# Nanobody variants against the UvrC GIY-YIG domain

Target, the GIY-YIG domain of UvrABC system protein C from Methanothermobacter thermautotrophicus: DATGVYIFRDRDDRVLYVGKSISIRKRVSSYFREQENPRLRIMMRHLESIEYILTQNEKEALILESNLIKRYRPPYNV

Starting nanobody (VHH), numbered sequentially along the chain: EVQLVESGGGLVQPGGSLRLSCAASGFFLYWYTMHWVRQAPGKGLEWIGRINLIGITEYAPSLKSLVTISRDNSKNTLYLQMNSLRAEDTATYYCVRRPGSRPNNNRSHWGQGTTVTVSS

Predicted complex (target, then binder):
Amino acid sequence: DATGVYIFRDRDDRVLYVGKSISIRKRVSSYFREQENPRLRIMMRHLESIEYILTQNEKEALILESNLIKRYRPPYNV
Amino acid sequence: EVQLVESGGGLVQPGGSLRLSCAASGFFLYWYTMHWVRQAPGKGLEWIGRINLIGITEYAPSLKSLVTISRDNSKNTLYLQMNSLRAEDTATYYCVRRPGSRPNNNRSHWGQGTTVTVSS
């Protein structure tokens, strides 16, 4: 369990969402619990794969997350 | 290292049922959409179905009533349940982790297959 960035992709390899965590495994697992947010429920139905990139610390994860959001403009990031 | 190992194949009589297993290592099975495909002797590949990360399944229309895909995340294992088997179901069965389209990312990962023979 490690610090970094995770990337949710759909069946066309489009990036749906980018997030960061100090514990990627735990954070990702939380998405599989029941979602009260209807938007997140819809996102999870489209989810086809999860990719991650480890970083040395939370600051690097924040920077990487920001850069990936700018690059991909994921529909589920605000 | 990503590995997929199918098992559970063998000789079954027509009308019988069989459950195939696909043990995954090197990745978390439930983080990827997984597929079952088969290849009858001398034929091309035939897609059977898939299961996505939240357990939603999709099957080839001709097989929809005969097969069920499931998984056990604690064992990191994918399953294919087949019922009402006929001679035409004789094939080598593969589990597949679908490839991404990103240039420096994944290629498809295939198991070596498990052979099912349906014969009297």

The site centred on a target strand, Glu48 to Tyr52, which formed backbone hydrogen bonds with the binder's CDR1. Nearby target helices presented Arg25, Val28, Phe32, Met44 and Arg45 to CDR1 and CDR2, while a loop supplied Arg11 and Asp13.

Nothing was measured: all structures were predicted, and each effect was judged from the model's assessment of the interface. Each mutant was built on and compared with the working design, the best up to that point.

## Along the target strand

The W31F change in CDR1 was predicted to be harmful. Binder Trp31 had lain against target Val28, Ile50 and Tyr52, pairing its backbone with that of Ile50. The mutant could not be placed reliably, perhaps because the smaller ring covered too little of this hydrophobic patch.

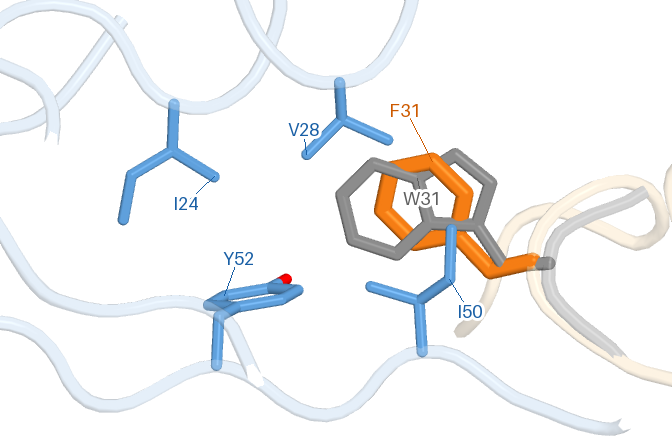
W31F near target Val28, Ile50 and Tyr52, with the old side chain gray, the new one orange and target residues blue. Here and below, any dashes link polar atoms that lie close in one sampled model; the text counts only contacts that most of the models share.

With L53F in CDR2, the design ranked lower. Binder Leu53 had nestled between target Phe32 and the stretch from Leu47 to Ile50. The model found no convincing arrangement with phenylalanine, whose rigid ring may have been too bulky there.

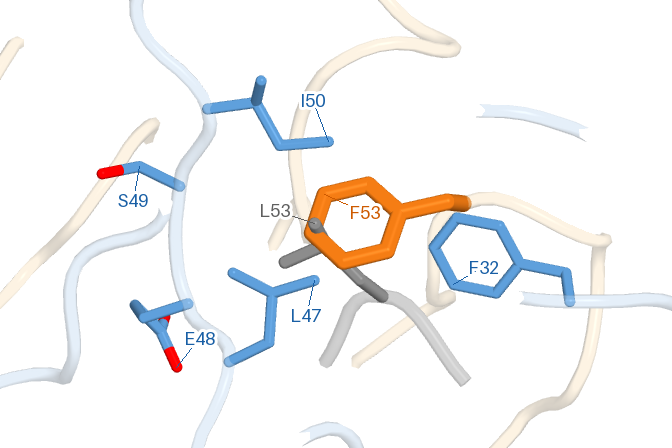
L53F beside target Phe32 and Leu47 to Ile50.

Combining T33N in CDR1 with G100K in CDR3 made binding less likely, by the model. Binder Thr33 had hydrogen-bonded to both backbone and side chain of target Glu48, while binder Gly100 only grazed target Asp13. The mutant's placement was uncertain, and neither change could be blamed separately.

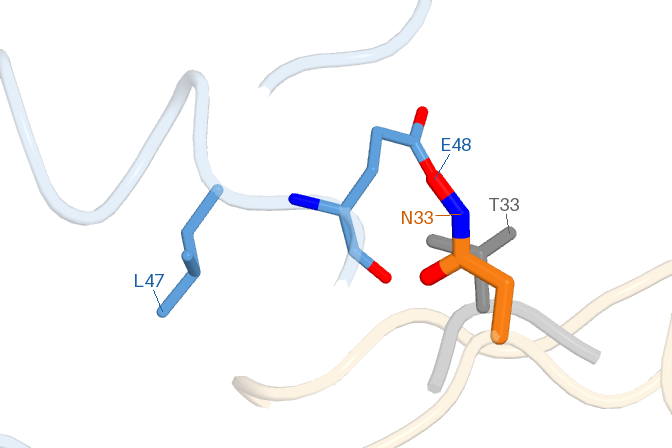
T33N next to target Leu47 and Glu48.

## The rim at target Phe32 and the charges around Glu48

Y30N in CDR1 was predicted to be helpful and entered the working design. Binder Tyr30 had rested on target Phe32, which asparagine scarcely reached, and the backbone of binder Ser101 lost its hydrogen bond to target Asp13. These losses did not explain the improvement, but the aromatic contact was evidently dispensable.

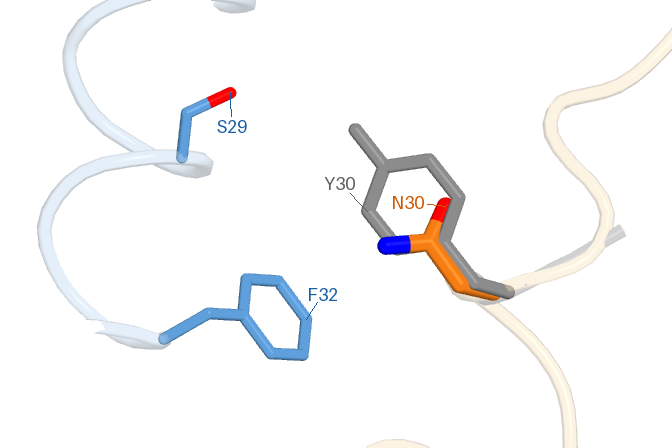
Y30N with target Ser29 and Phe32.

The R50K mutant, altered in CDR2, ranked higher and became the working design. Like arginine, lysine formed a salt bridge with target Glu48 while sitting near the positive target Arg11. The smaller charged group may have suited that setting, though the contacts showed no difference.

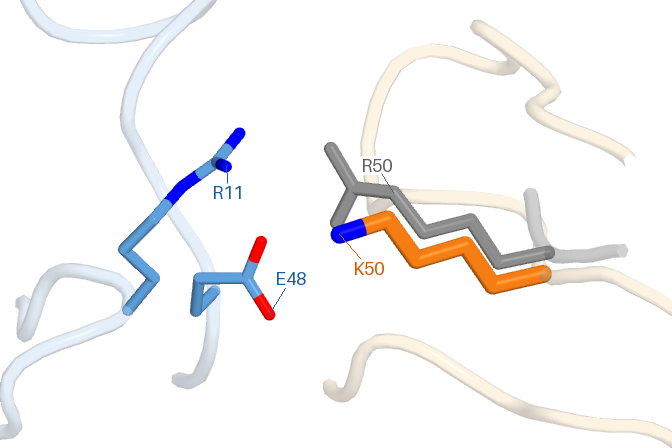
R50K with target Arg11 and Glu48.

Next, K50R together with R98G in CDR3 was predicted to be advantageous, and both were carried forward. The restored Arg50 kept the bridge to target Glu48. Neither residue at binder position 98 held a steady target contact, but the backbone of binder Gly100 gained a hydrogen bond to Glu48. Only R98G separated this mutant from the earlier Y30N design, so the gain over that design belonged to glycine, possibly because it let CDR3 settle differently.

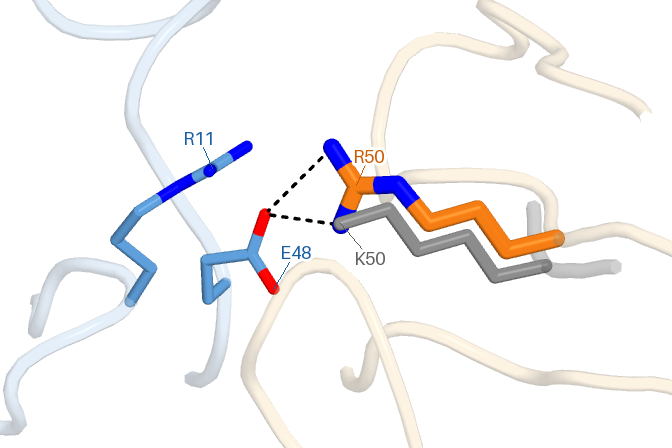
K50R near target Arg11 and Glu48.

N30E was expected to give a weaker binder. Binder Asn30 had brushed target Phe32; glutamate brushed target Arg25 as well, without forming a salt bridge. Elsewhere, binder Ile56 came away from target Arg45. That loss may have mattered, since the local contacts explained little.

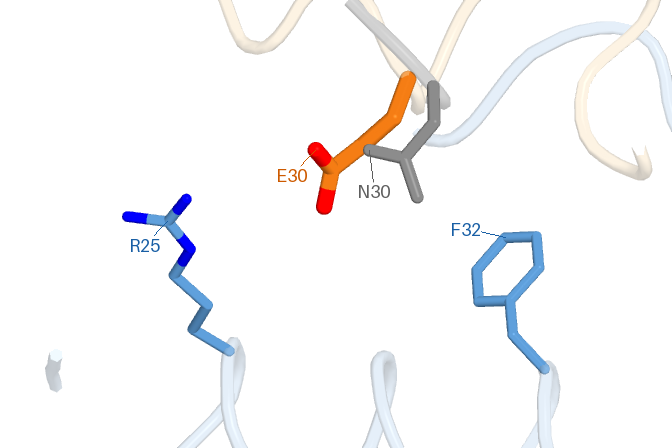
N30E beside target Arg25 and Phe32.

## The hydrophobic centre

With Y32L in CDR1, the design ranked far lower. Binder Tyr32 had leaned on target Ser49 and hydrogen-bonded to the backbone of target Ile50. Leucine kept the Ser49 contact but lost the bond, suggesting that a purely hydrophobic side chain was not enough here.

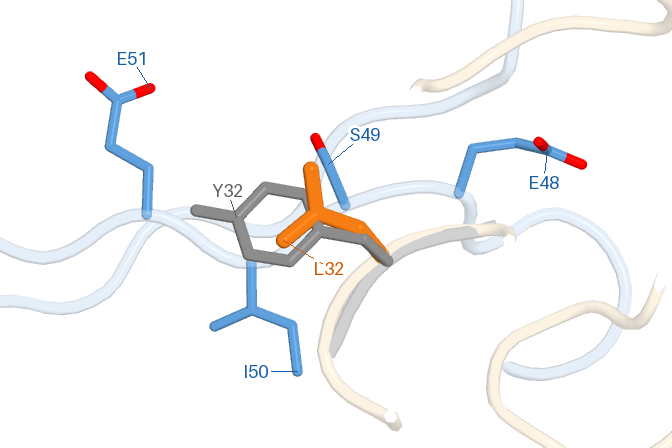
Y32L along the target strand from Glu48 to Glu51.

The CDR1 pair N30D and W31F was predicted to be very damaging. Binder Asp30 made no lasting contact, and Phe31 retained target Val28 and Ile50 but lacked tryptophan's reach to Arg25 and Tyr52. Binder Phe28 picked up Tyr52, while Ile54 left target Met44 and Arg45, and Ile56 also left Arg45. The result agreed with W31F alone, although the aspartate's share remained unknown.

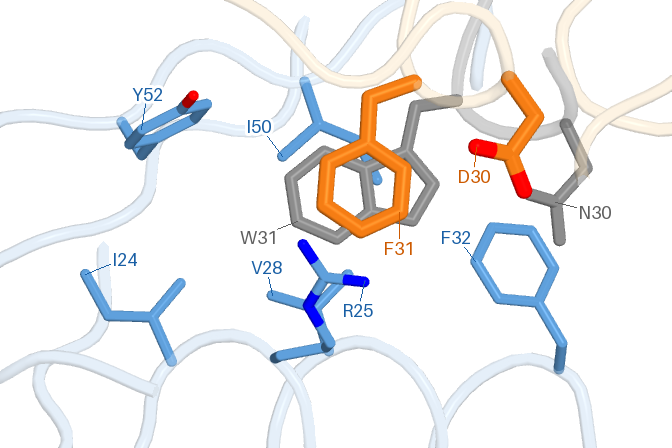
N30D and W31F among target Arg25, Val28, Phe32, Ile50 and Tyr52.

L53I made the nanobody much less likely to bind, by the model. Isoleucine kept most of leucine's partners but missed target Ile50. Binder Ile54 lost target Phe32, which binder Trp31 now touched, and binder Ile56 lost target Arg45. Taken with L53F, this suggested that the pocket needed leucine's particular shape.

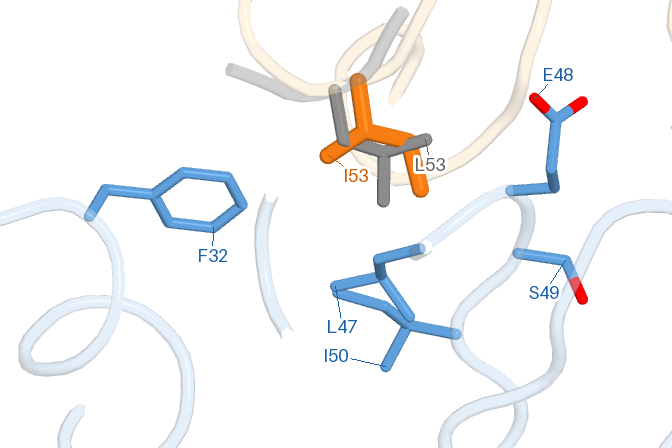
L53I with target Phe32 and Leu47 to Ile50.

## Target Glu48 and the arginines around the site

F28Q in CDR1 was predicted to be very harmful. The ring of binder Phe28 had lain against target Arg25, and with glutamine the model gave no dependable complex. An aromatic face can engage both arginine's aliphatic stem and its charged tip, which an amide probably did poorly.

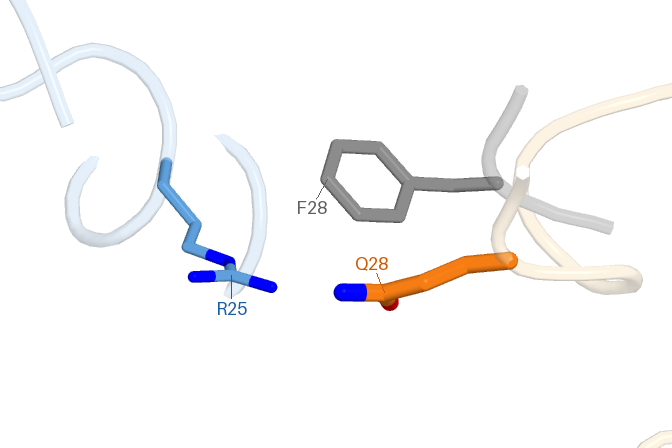
F28Q beside target Arg25.

A mutant carrying F28W and R50W ranked far lower. Binder Trp28 still met target Arg25, whereas Trp50 gave up the salt bridge to target Glu48 and only skimmed Arg11. Binder Tyr32 also lost its bond to the target Ile50 backbone. The missing bridge was a plausible cause, but neither change was tested alone.

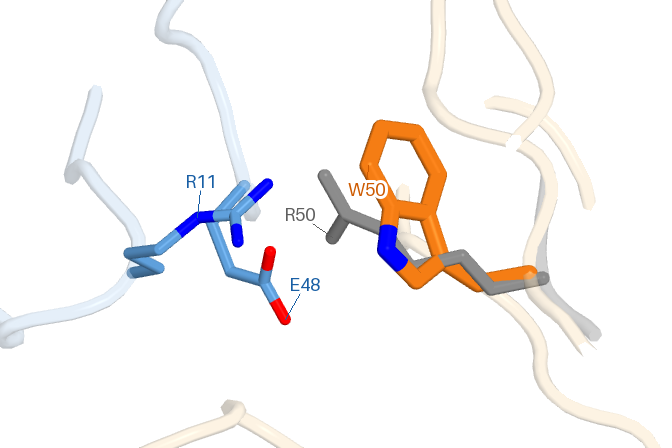
R50W near target Arg11 and Glu48.

The T33S mutant was expected to be a much weaker binder. Serine preserved the hydrogen bonds to target Glu48 but not threonine's close packing against it, and binder Gly100 lost its own bond to that glutamate. Threonine's methyl group may therefore have helped hold this polar network in place.

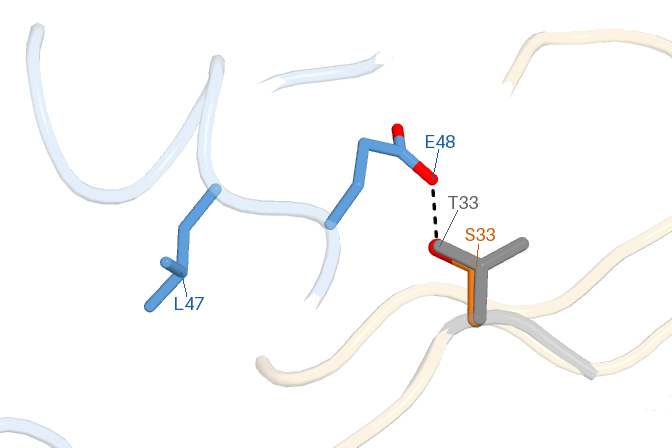
T33S alongside target Leu47 and Glu48.

For I56S in CDR2, the predicted effect was severely damaging. Binder Ile56 had pressed against target Arg45, and the serine mutant had no trustworthy placement. A small polar side chain presumably could not cover the nonpolar stem of that arginine.

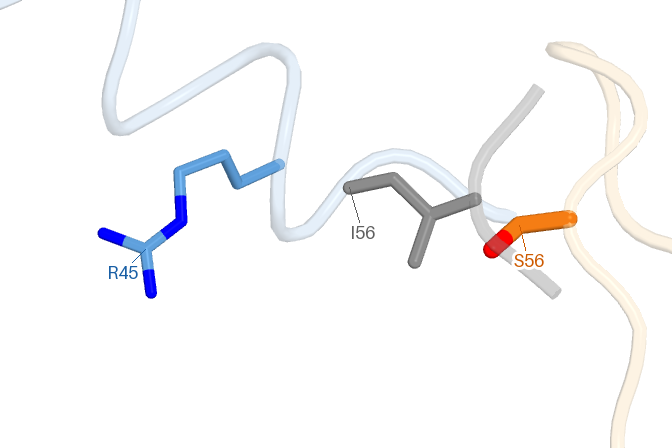
I56S next to target Arg45.

R50D ranked lower. Reversing the charge traded the binder's salt bridge with target Glu48 for one with target Arg11. Although this removed a close pairing of like charges, Glu48 appeared to be the more valuable partner, consistent with lysine's good showing at this position.

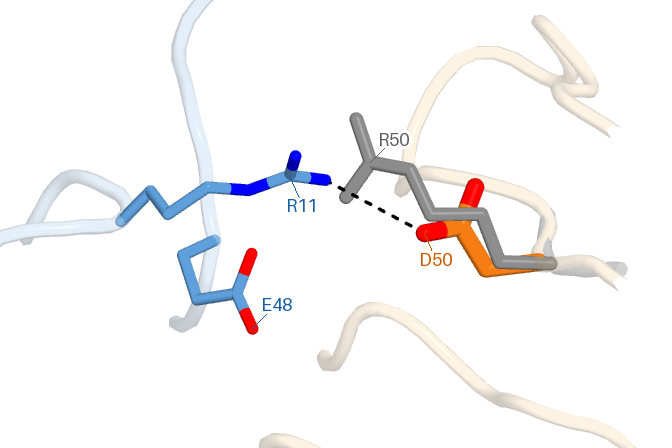
R50D with target Arg11 and Glu48.

Together, T33R and G100S left the design far less likely to bind, by the model. Binder Thr33 and Gly100 had both hydrogen-bonded to target Glu48, and the mutant's position could not be resolved. Arginine might have crowded the strand despite its complementary charge, or serine might have disturbed CDR3; the effects were not separable.

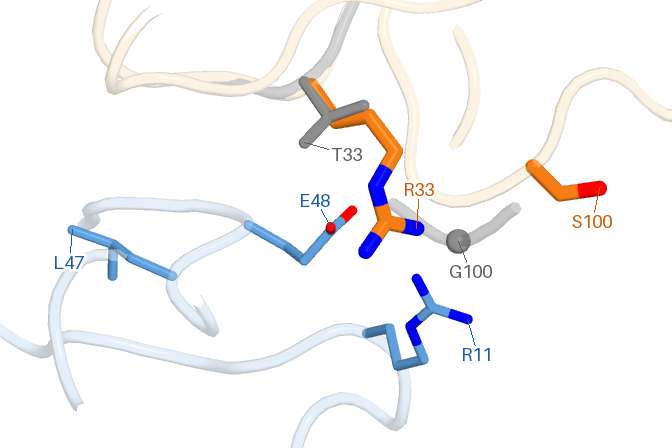
T33R and G100S laid onto the earlier design's pose, with target Arg11, Leu47 and Glu48.

G100A was predicted to be harmful. The backbone bond to target Glu48 disappeared, leaving alanine with no stable contact, and a bond gained between binder Thr33 and the Glu48 backbone did not compensate. Glycine may have allowed a loop conformation that even a methyl group disfavored.

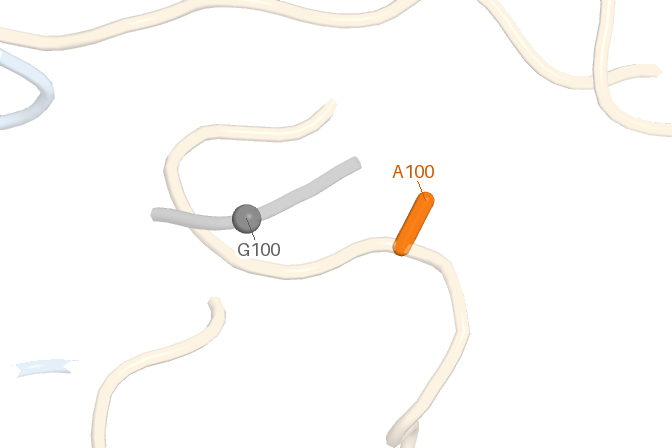
G100A, with the old binder laid onto the new pose and no target residue close enough to draw.

With N52W in CDR2, a much weaker binder was expected. Binder Asn52 had sat lightly against target Arg45 and Leu47. Tryptophan hydrogen-bonded to target Glu48, but binder Arg50 lost its salt bridge, Tyr32 its bond to target Ile50, and Ile56 its contact with target Arg45. The large ring seemed to gain its bond by displacing its neighbors.

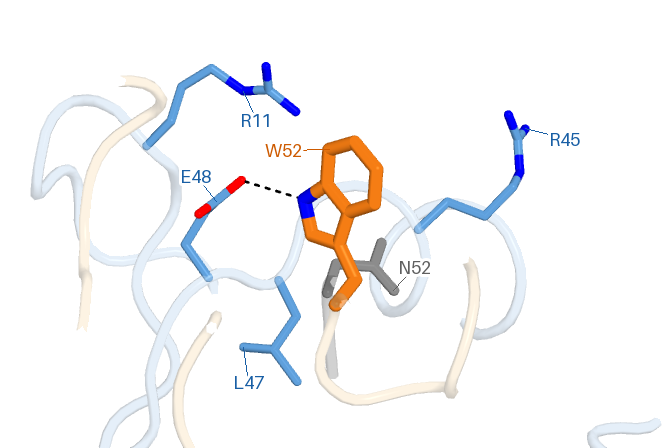
N52W among target Arg11, Arg45, Leu47 and Glu48.

The F28P mutant ranked far lower. Proline lost phenylalanine's contact with target Arg25, and binder Gly100 let go of target Glu48, although binder Thr33 gained a bond to that residue's backbone. As with glutamine, removing the aromatic ring was a likely cause, and proline may also have bent CDR1.

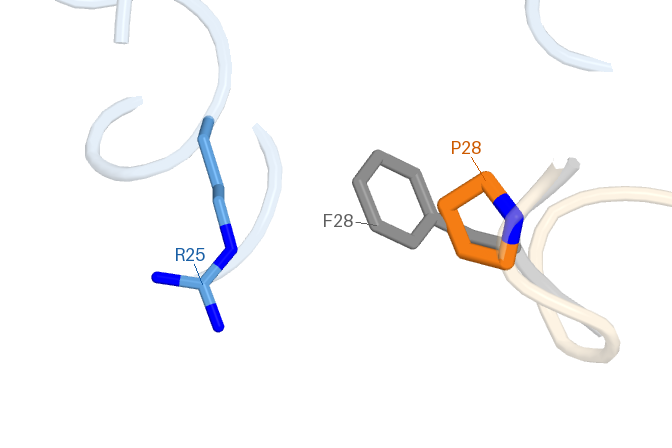
F28P near target Arg25.

## The whole interface

The best design carried Y30N and R98G, with position 50 back at its original arginine. It ranked far higher than the start, and its interface was predicted with confidence. In its CDR3, Pro99 and Ser101 engaged target Arg11, Gly100 bonded to target Glu48, and Arg107 formed a salt bridge with target Asp13.

Final sequence: EVQLVESGGGLVQPGGSLRLSCAASGFFLNWYTMHWVRQAPGKGLEWIGRINLIGITEYAPSLKSLVTISRDNSKNTLYLQMNSLRAEDTATYYCVRGPGSRPNNNRSHWGQGTTVTVSS

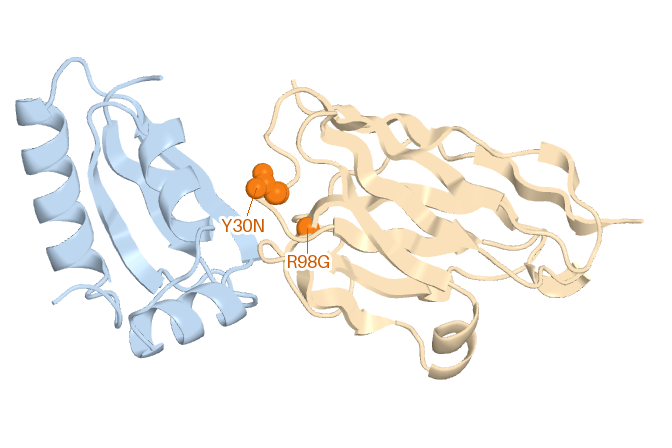
The final complex, with the target pale blue, the binder pale orange and the side chains changed by Y30N and R98G as orange spheres.

The predictions favored a binder that followed the target strand with Trp31, Tyr32 and Thr33: a broad aromatic ring, a ring able to hydrogen-bond, and a small branched alcohol. They also favored leucine at binder position 53, an aromatic at 28 against target Arg25, and a hydrophobic side chain at 56 against target Arg45. Target Glu48 was best served by a positive charge at binder position 50 and glycine at 100, while asparagine at 30 and glycine at 98 helped with little or no direct contact.

The changes to avoid, by the model, were shrinking or reshaping the side chains that packed against the target, adding bulk at binder position 52, and placing an acid at 30 or 50. Even swaps as conservative as T33S and L53I carried large predicted costs.